# An antibody Fv against Arabidopsis replication protein A 14 kDa subunit A

The binder covers a patch of strands and connecting loops on replication protein A 14 kDa subunit A from Arabidopsis thaliana, a surface that mixes hydrophobic, small polar and charged side chains. All structures and outcomes here are computed predictions, with no binding measured.

Target: MDTSSPSAFVNGALLRRFIGQKVRTVIQVTGSEIGSVVGKSTDDLQIVVRGSSPPSPLTTYLEVIGIAESDNAIRAETWTNFGNTFDTQNYNELCKLANGEFKHLFI

Starting Fv: VH: QVQLVQSGAEVKKPGSSVKVSCKASGYTFTDSIISWVRQAPGQGLEYLGYIDPGDGYANYNEKFKGRVTITADKSTSTAYMELSSLRSEDTAVYYCARHGIYGEDSSAMDVWGQGTMVTVSS VL: DVVMTQSPLSLPVTLGQPASISCRSSQSAPPEVLKTGLNWFQQRPGQSPRRLIYKMSNRDSGVPDRFSGSGSGTDFTLKISRVEAEDVGVYYCMQSFEDPPTFGQGTKLEIK

Predicted complex (target, then binder):
């Protein structure tokens, strides 16, 4: 298992740039269905996360590391409960920095 | 039109296995998961597990883990459920059901197959 | 496992009268998860189950507006404002907010 590969920090708007690649994102959970978790990205876009065994019970905010399948879908590899509060505005700024002129600091 | 068509009724002896098929049409098979649910005569509904045809991952109700195997064949758009070590209490109608396609305002078990009666008798 | 308890288990109703079916879960979930994880199914005699209500209150395609779903906490309700002859069958609630999904034991609706 390659555990050394970095995952790209993304929000909903950035996901399409990483299709087929390993991403890390935070979602606000809006639904839990058989085989998937549906949520809202930190920039308020719907994201569907497919995969087995999300944490139980889920908290409102959830970090997902997985493979981007489309502009709104991720196949999860790792799930982490982030609790019931989260600073989504600061996370969006992190995503801009991680994918812009300062990305060398996040690799 | 979305359809799930299941294989025909089966009569089995205790200790044997049964494999029920569920052929999907009218949608992209790998975009949704397929669940299996059974109903013993005169009884309610009981969940067995699911298959995600996109990557072949299956998840099982703990009560059936070890006896149930759920698979999918992308080339024929067909899901399968196999139940081993059959007992008389496994006599039931077995249903496949798909989850609604994401990106639409829909969710779990929106389309059901016609059911497959499996009778286990000595 | 989350236990879903339906009441009543048998519901004789006069044509044109309202009907109400209760479903109670043994566990709760965050409100958003709860809403998405509650569904109602109808099984007419000799037929496969058919989804009626998804995400607690949304009617499935082709379901008449006399059907409505609601609930909060651990208490959920399916209402039929005016029962018609084609409503005969067994009604099941299902939770999918906790693994594994579980169904209520069913409510048999009959015309008096």

Numbering is sequential along each chain. Binder residues are marked VH or VL, and unmarked residues belong to the target. At the start, both antibody chains gather around Ile34, VH Asp52 and VH Asp55 face target arginines, and CDR-L1 lies along Thr30 to Ser32. Each trial is compared with its parent, the best design so far.

## The Ile34 loop and its flanks

What do VL Glu32Asp and VL Thr36Ser do together?

They are predicted to be neutral, so the parent stays. The shorter VL Asp32 only grazes Thr30, where the glutamate rests against it. VL Ser36 keeps the threonine's contact with Gly31 and hydrogen bond to the Ser32 backbone, suggesting that the methyl group is dispensable.

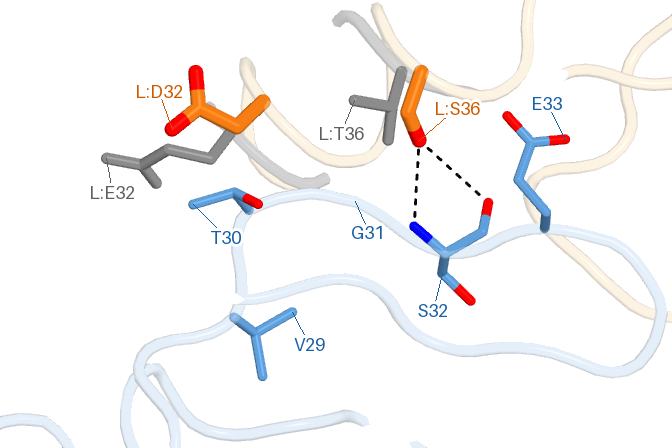
VL Thr36Ser and VL Glu32Asp beside Val29 to Glu33, with old side chains gray, new ones orange and target residues blue. In every panel, a dashed line is a polar contact in that particular model; the discussion ignores those that don't recur across predictions.

How does the design fare with VH Tyr57Asp, VH Tyr102Lys and VH Ser107Gly?

It ranks about the same and is set aside. VH Asp57 trades contact with Ser52 for a salt bridge to Arg75, but VH Lys102 puts a positive charge beside Arg50 in place of an aromatic ring. VH Gly107 loses a faint touch on Glu33. Gains and losses may cancel.

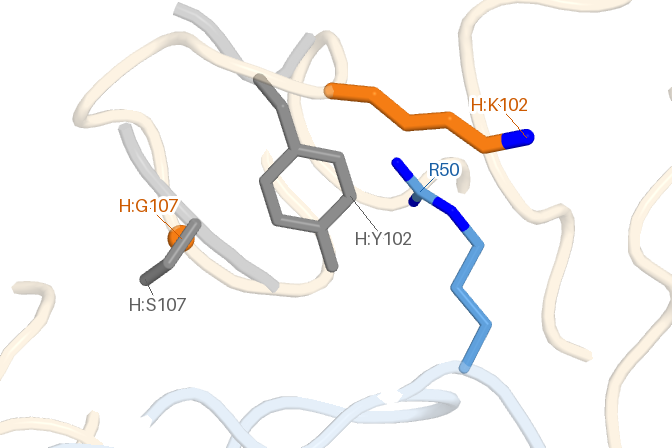
VH Tyr102Lys and VH Ser107Gly with Arg50, the old binder laid onto the new pose.

What follows from VH Ser35Phe and VH His99Trp?

The design ranks far worse and is dropped. In the parent, VH His99 lies against Ile34 and VH Ser35 just reaches it. The mutant cannot be placed reliably on the target, perhaps because the larger rings fill the space Ile34 needs.

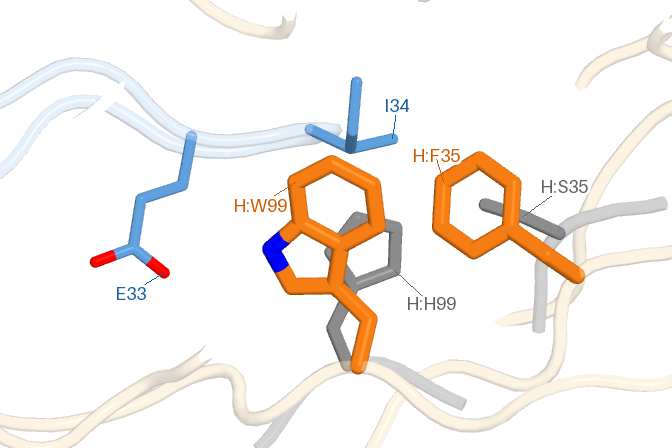
VH His99Trp and VH Ser35Phe near Glu33 and Ile34.

## CDR-H2 and the light-chain loops

What is the effect of VH Asp52Trp, VL Thr36Ser and VL Glu98Gln?

The combination comes out ahead in the prediction and becomes the parent. VH Trp52 gives up salt bridges to Arg50 and Arg75 and lies against Arg50, a pairing that suits an aromatic ring. VL Gln98 hydrogen-bonds to the Pro55 backbone instead of Ser56, while VL Ser36 preserves its contacts. No single mutation can be credited.

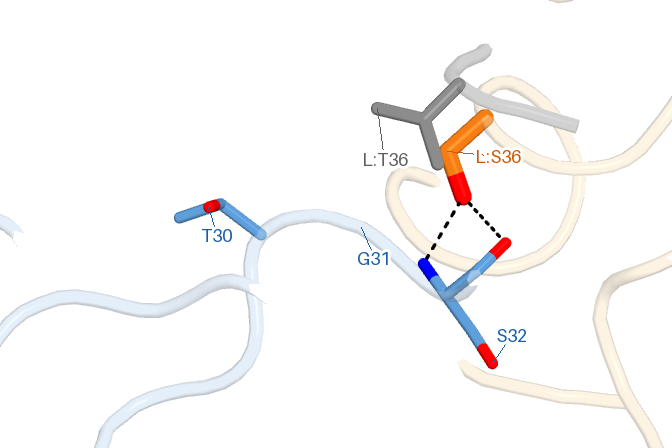
VL Thr36Ser beside Thr30, Gly31 and Ser32.

Do VL Pro30Asn and VL Asp99Met change the ranking?

Hardly, and neither is kept. VL Asn30 exchanges the proline's packing along Leu58 to Thr60 for glancing contacts, and VL Met99 loses hydrogen bonds to Ser52 and the Ser53 backbone. The pose shifts, and new VH contacts with Ile34 may compensate.

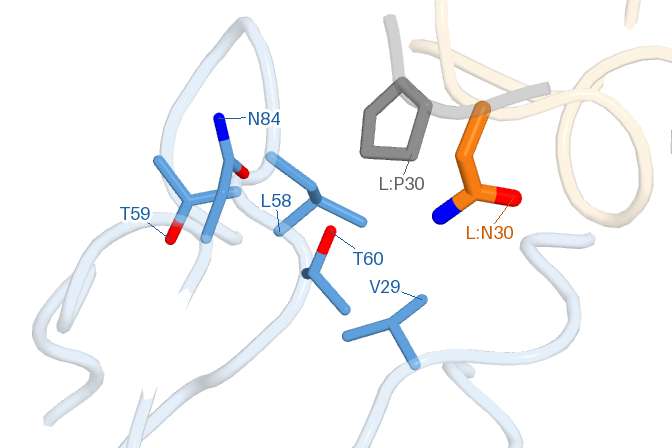
VL Pro30Asn with Val29 and Leu58 to Thr60.

What about VH Tyr57Glu and VH His99Gln with VL Ala29Val and VL Pro30Asn?

This set ranks better and is carried forward. VH Glu57 loses the tyrosine's faint contacts, VH Gln99 sits more loosely on Ile34, and VL Asn30 again sheds the proline's packing. VL Val29 newly brushes Pro57 and Leu58. These contacts explain little, although VH Ile33 and VH Ala108 now close against Ile34, which may help.

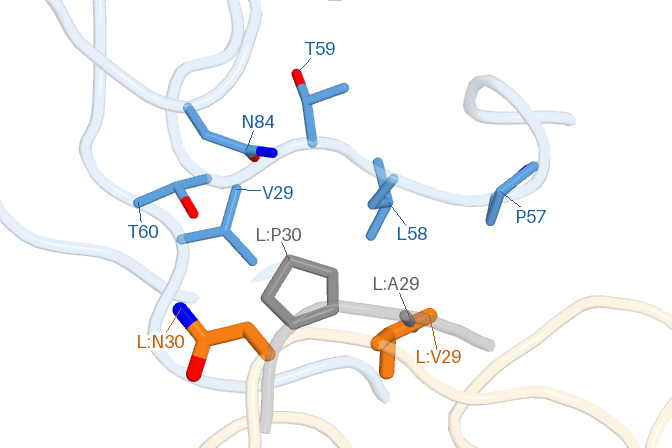
VL Pro30Asn and VL Ala29Val with target Val29 and Pro57 to Thr60.

## In and around the Ile34 pocket

How do VH Ile33Met, VH Ser35Leu, VH Gly103Thr and VL Ser36Arg perform?

They rank far worse and are discarded. VH Met33 keeps Gly35 but loses Ile34, which VH Leu35 now presses against, and VH Thr103 skims Gln46. VL Arg36 gains a salt bridge to Glu33 but loses the Ser32 backbone hydrogen bond. That loss, or crowding at VH position 35, could be responsible.

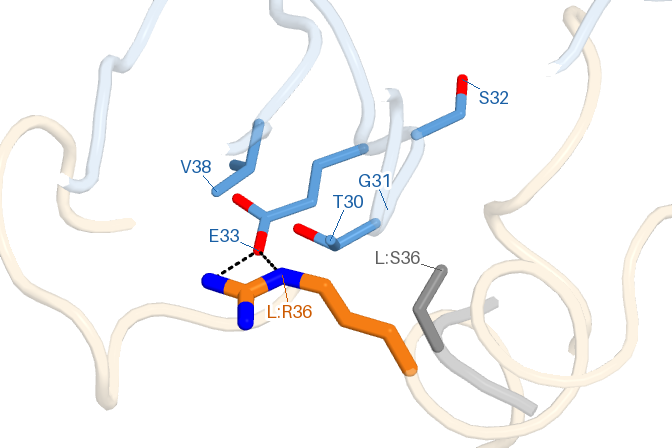
VL Ser36Arg with Thr30 to Glu33 and Val38.

What happens with VH Gln99His, VL Ser36Thr and VL Ser96Thr?

The design comes out behind in the prediction, so the parent stands. VH His99 regains its packing against Ile34, VL Thr36 matches the serine's contacts, and VL Thr96 adds hydrogen bonds to Ser32 and Glu33. The cost may lie elsewhere: VH Ile33 leaves Ile34, and VH Asp55 nears the like-charged Glu69.

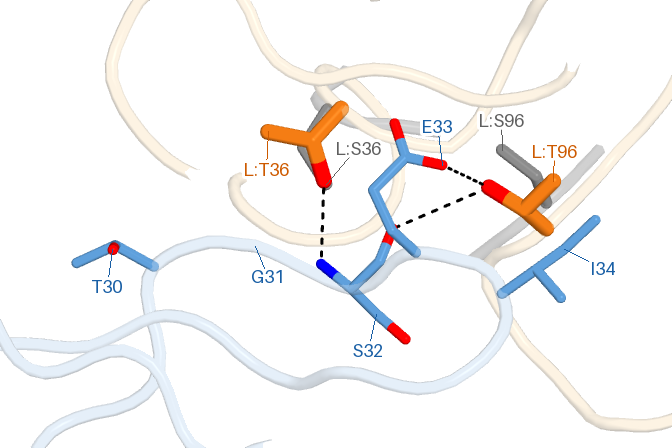
VL Ser96Thr and VL Ser36Thr along Thr30 to Ile34.

Do VH Pro53Ala and VL Leu34Met matter?

The pair is predicted to be neutral and is not retained. Neither position has a steady target contact before or after, which fits the unchanged ranking.

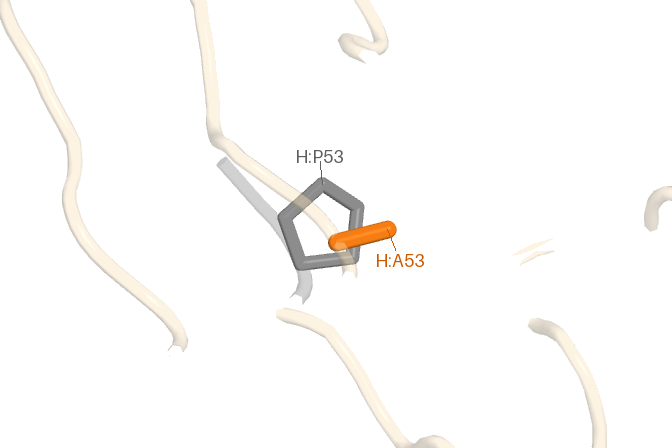
VH Pro53Ala, with no target residue close enough to draw.

What comes of VH Ser106Thr and VH Met109Leu?

They are predicted to be beneficial and form the new parent. VH Leu109 sits against Ile34, which the methionine scarcely reaches, and VH Thr106 lightly touches Ser36 as well as Glu33. VH Tyr47 also meets Ile34, and VH Gln99 bonds to its backbone. The branched leucine may shape the pocket better, though its effect is not isolated.

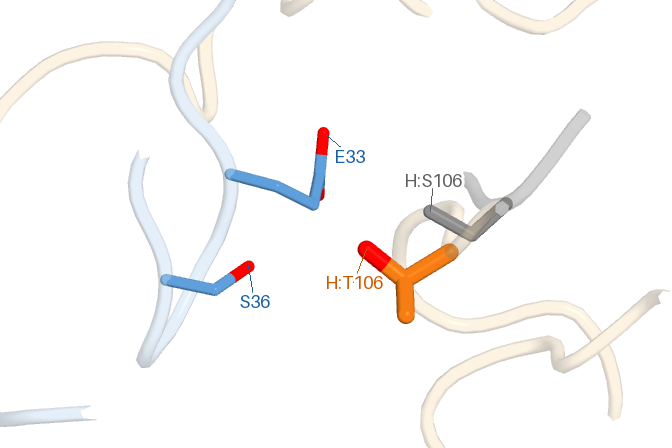
VH Ser106Thr beside Glu33 and Ser36.

## The rim of the interface

Where do VH Glu57Tyr, VH Glu104Leu, VL Val33Gln and VL Gly37Gln leave the design?

Far behind in the prediction, and the parent stays. VH Tyr57 replaces the glutamate's salt bridge to Arg75, present in this parent, with packing and bonds to Ser52. VH Leu104 settles onto Gln46 to Val48, VL Gln33 moves from Val29 to Pro57 and Leu58, and VL Gln37 presses on Ser32. Meanwhile VH Ile33 and VH Gln99 lose interactions with Ile34, so added rim contacts may disturb the center.

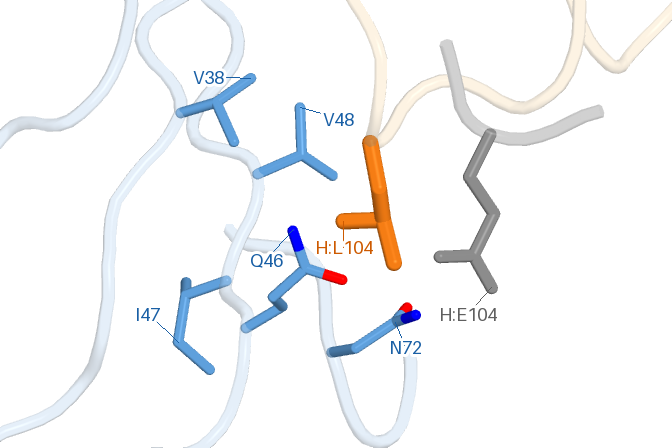
VH Glu104Leu with Val38, Gln46 to Val48 and Asn72.

What if VH Thr106Ser and VL Val29Ala are combined?

The result is expected to be a weaker binder and is not kept. VH Ser106 turns a faint contact with Glu33 into a hydrogen bond, but VL Ala29 loses the valine's contact with Pro57, as does neighboring VL Gln27. This hints that nonpolar packing on that proline is useful.

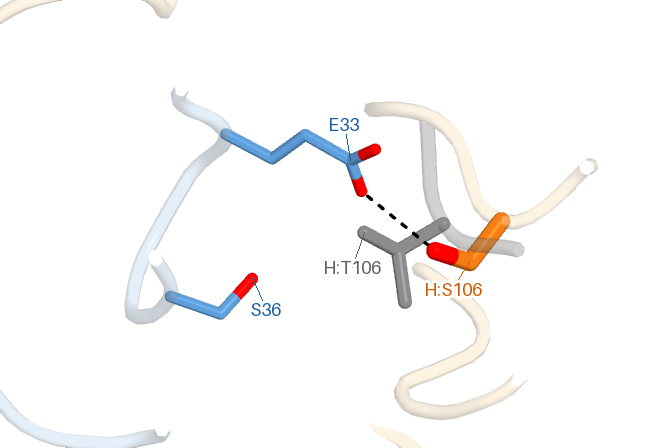
VH Thr106Ser near Glu33 and Ser36.

How do VH Trp52Asp, VL Glu32Asp and VL Asp99Met compare with the parent?

They rank about level with it, and it stays. VH Asp52 swaps packing against Gly35 and Arg50 for a salt bridge to Arg75. VL Asp32 still meets Thr30, while VL Met99 loses the Ser53 backbone bond. The tryptophan thus appears replaceable in this setting.

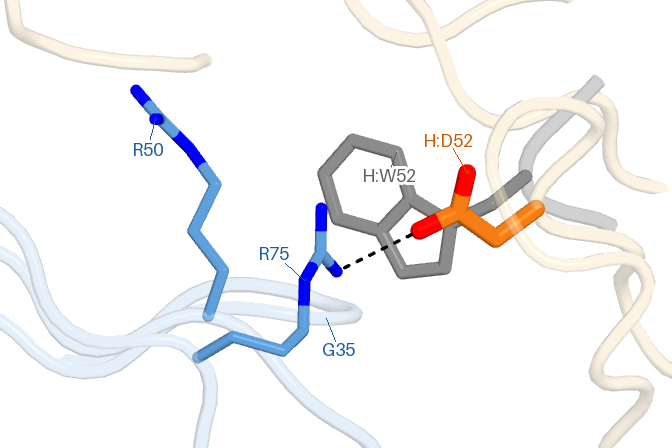
VH Trp52Asp with Gly35, Arg50 and Arg75.

And VH Trp52Glu, VH Glu104Asp and VH Thr106Ser with VL Gln98Glu?

This set is predicted to be deleterious and is dropped. VH Glu52 replaces the ring's packing with salt bridges to Arg50 and Arg75, VL Glu98 adds a hydrogen bond to Ser56, and VH Asp104 and VH Ser106 remain marginal contacts. VH Leu109 loses Ile34, which may outweigh the polar gains.

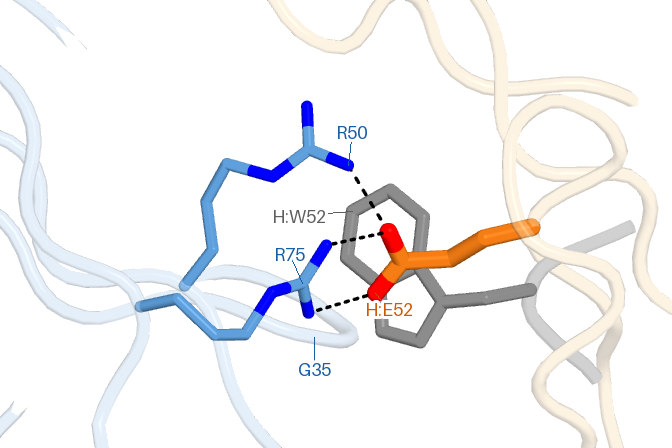
VH Trp52Glu with Gly35, Arg50 and Arg75.

What do VH Glu104Leu and VL Gly37Tyr bring?

A design that ranks far worse and is not pursued. VH Leu104 again firms up loose contacts with Gln46, Val48 and Asn72, while VL Tyr37 loses the glycine's light touch on Ser32 and Glu33. Both trials containing this leucine also replace VL Gly37, so either change could be the cause.

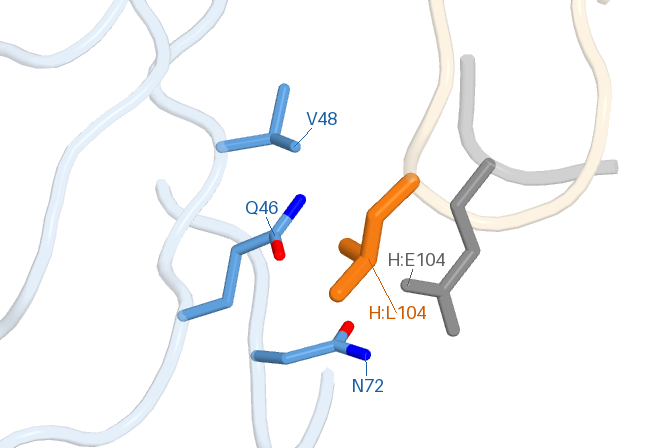
VH Glu104Leu beside Gln46, Val48 and Asn72.

How does the Fv respond to VH Gln99Gly, VL Val33His and VL Lys55Arg?

It is expected to be a far weaker binder, so the parent remains. VL His33 extends beyond Val29 to Leu58 and Thr59, and VL Arg55 turns a slight contact with Glu33 into a salt bridge. VH Gly99, however, loses the hydrogen bond to the Ile34 backbone, plausibly leaving a gap at the center.

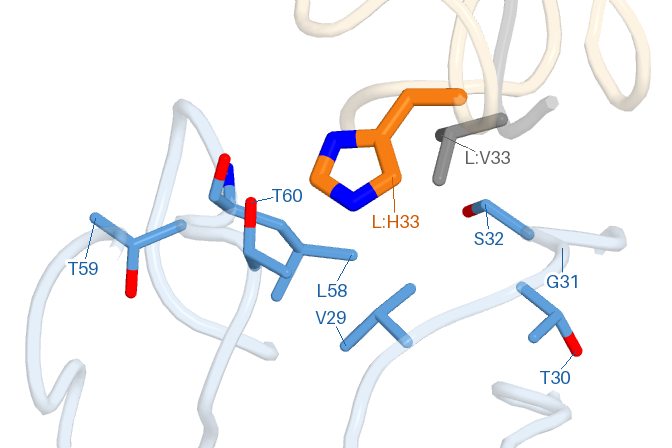
VL Val33His with Val29 to Ser32 and Leu58 to Thr60.

What results from VH Asp55Tyr and VL Val33Leu?

The pair ranks worse and is not adopted. VH Tyr55 lies against Arg75 and hydrogen-bonds to Glu69, but cannot keep the aspartate's salt bridge. VL Leu33 reaches Thr30 as well as Val29, while VL Glu32 loses Thr30. The lost charge pair or extra bulk may explain the decline.

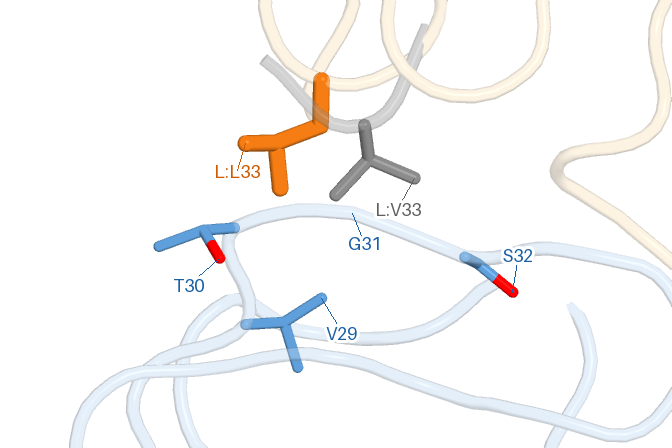
VL Val33Leu beside Val29 to Ser32.

## The whole interface

The best design is the parent formed by VH Ser106Thr and VH Met109Leu. It also carries VH Asp52Trp, VH Tyr57Glu, VH His99Gln, VL Ala29Val, VL Pro30Asn, VL Thr36Ser and VL Glu98Gln. It ranks far better than the start, with a confidently predicted interface.

Final Fv: VH: QVQLVQSGAEVKKPGSSVKVSCKASGYTFTDSIISWVRQAPGQGLEYLGYIWPGDGEANYNEKFKGRVTITADKSTSTAYMELSSLRSEDTAVYYCARQGIYGEDTSALDVWGQGTMVTVSS VL: DVVMTQSPLSLPVTLGQPASISCRSSQSVNPEVLKSGLNWFQQRPGQSPRRLIYKMSNRDSGVPDRFSGSGSGTDFTLKISRVEAEDVGVYYCMQSFQDPPTFGQGTKLEIK

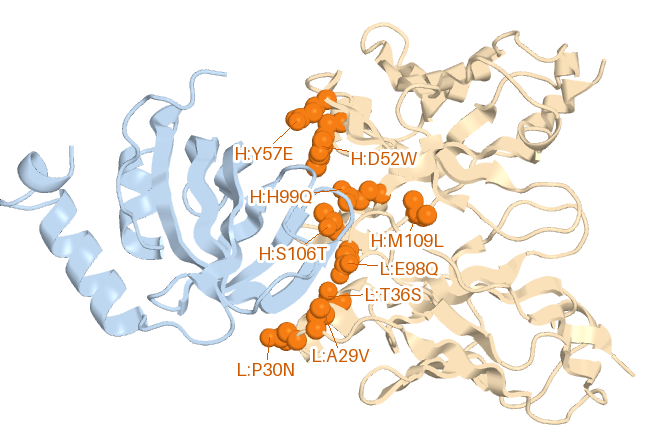
The final complex, with the target pale blue, the binder pale orange and side chains that differ from the start as orange spheres.

The predictions favor a fitted, largely hydrophobic pocket for Ile34, lined by VH Ile33, VH Tyr47, VH Tyr50, VH Leu109, VL Ser96 and VL Pro101. Beside it, they favor modest polar side chains that bond to the target backbone, as VH Gln99 and VL Ser36 do. At the rim, the preferred design offers acids at VH 55 and 57 to Arg75, and valines at VL 29 and 33 to Pro57 and Val29 respectively. VH 52 accommodates tryptophan or aspartate.

The predictions disfavor designs that enlarge VH Ser35, put tryptophan or glycine at VH 99, or replace VL Gly37 alongside VH Glu104Leu, though each is tested only in combination. Extra salt bridges or rim packing do not by themselves raise the ranking, and are best avoided when they cost the fit around Ile34.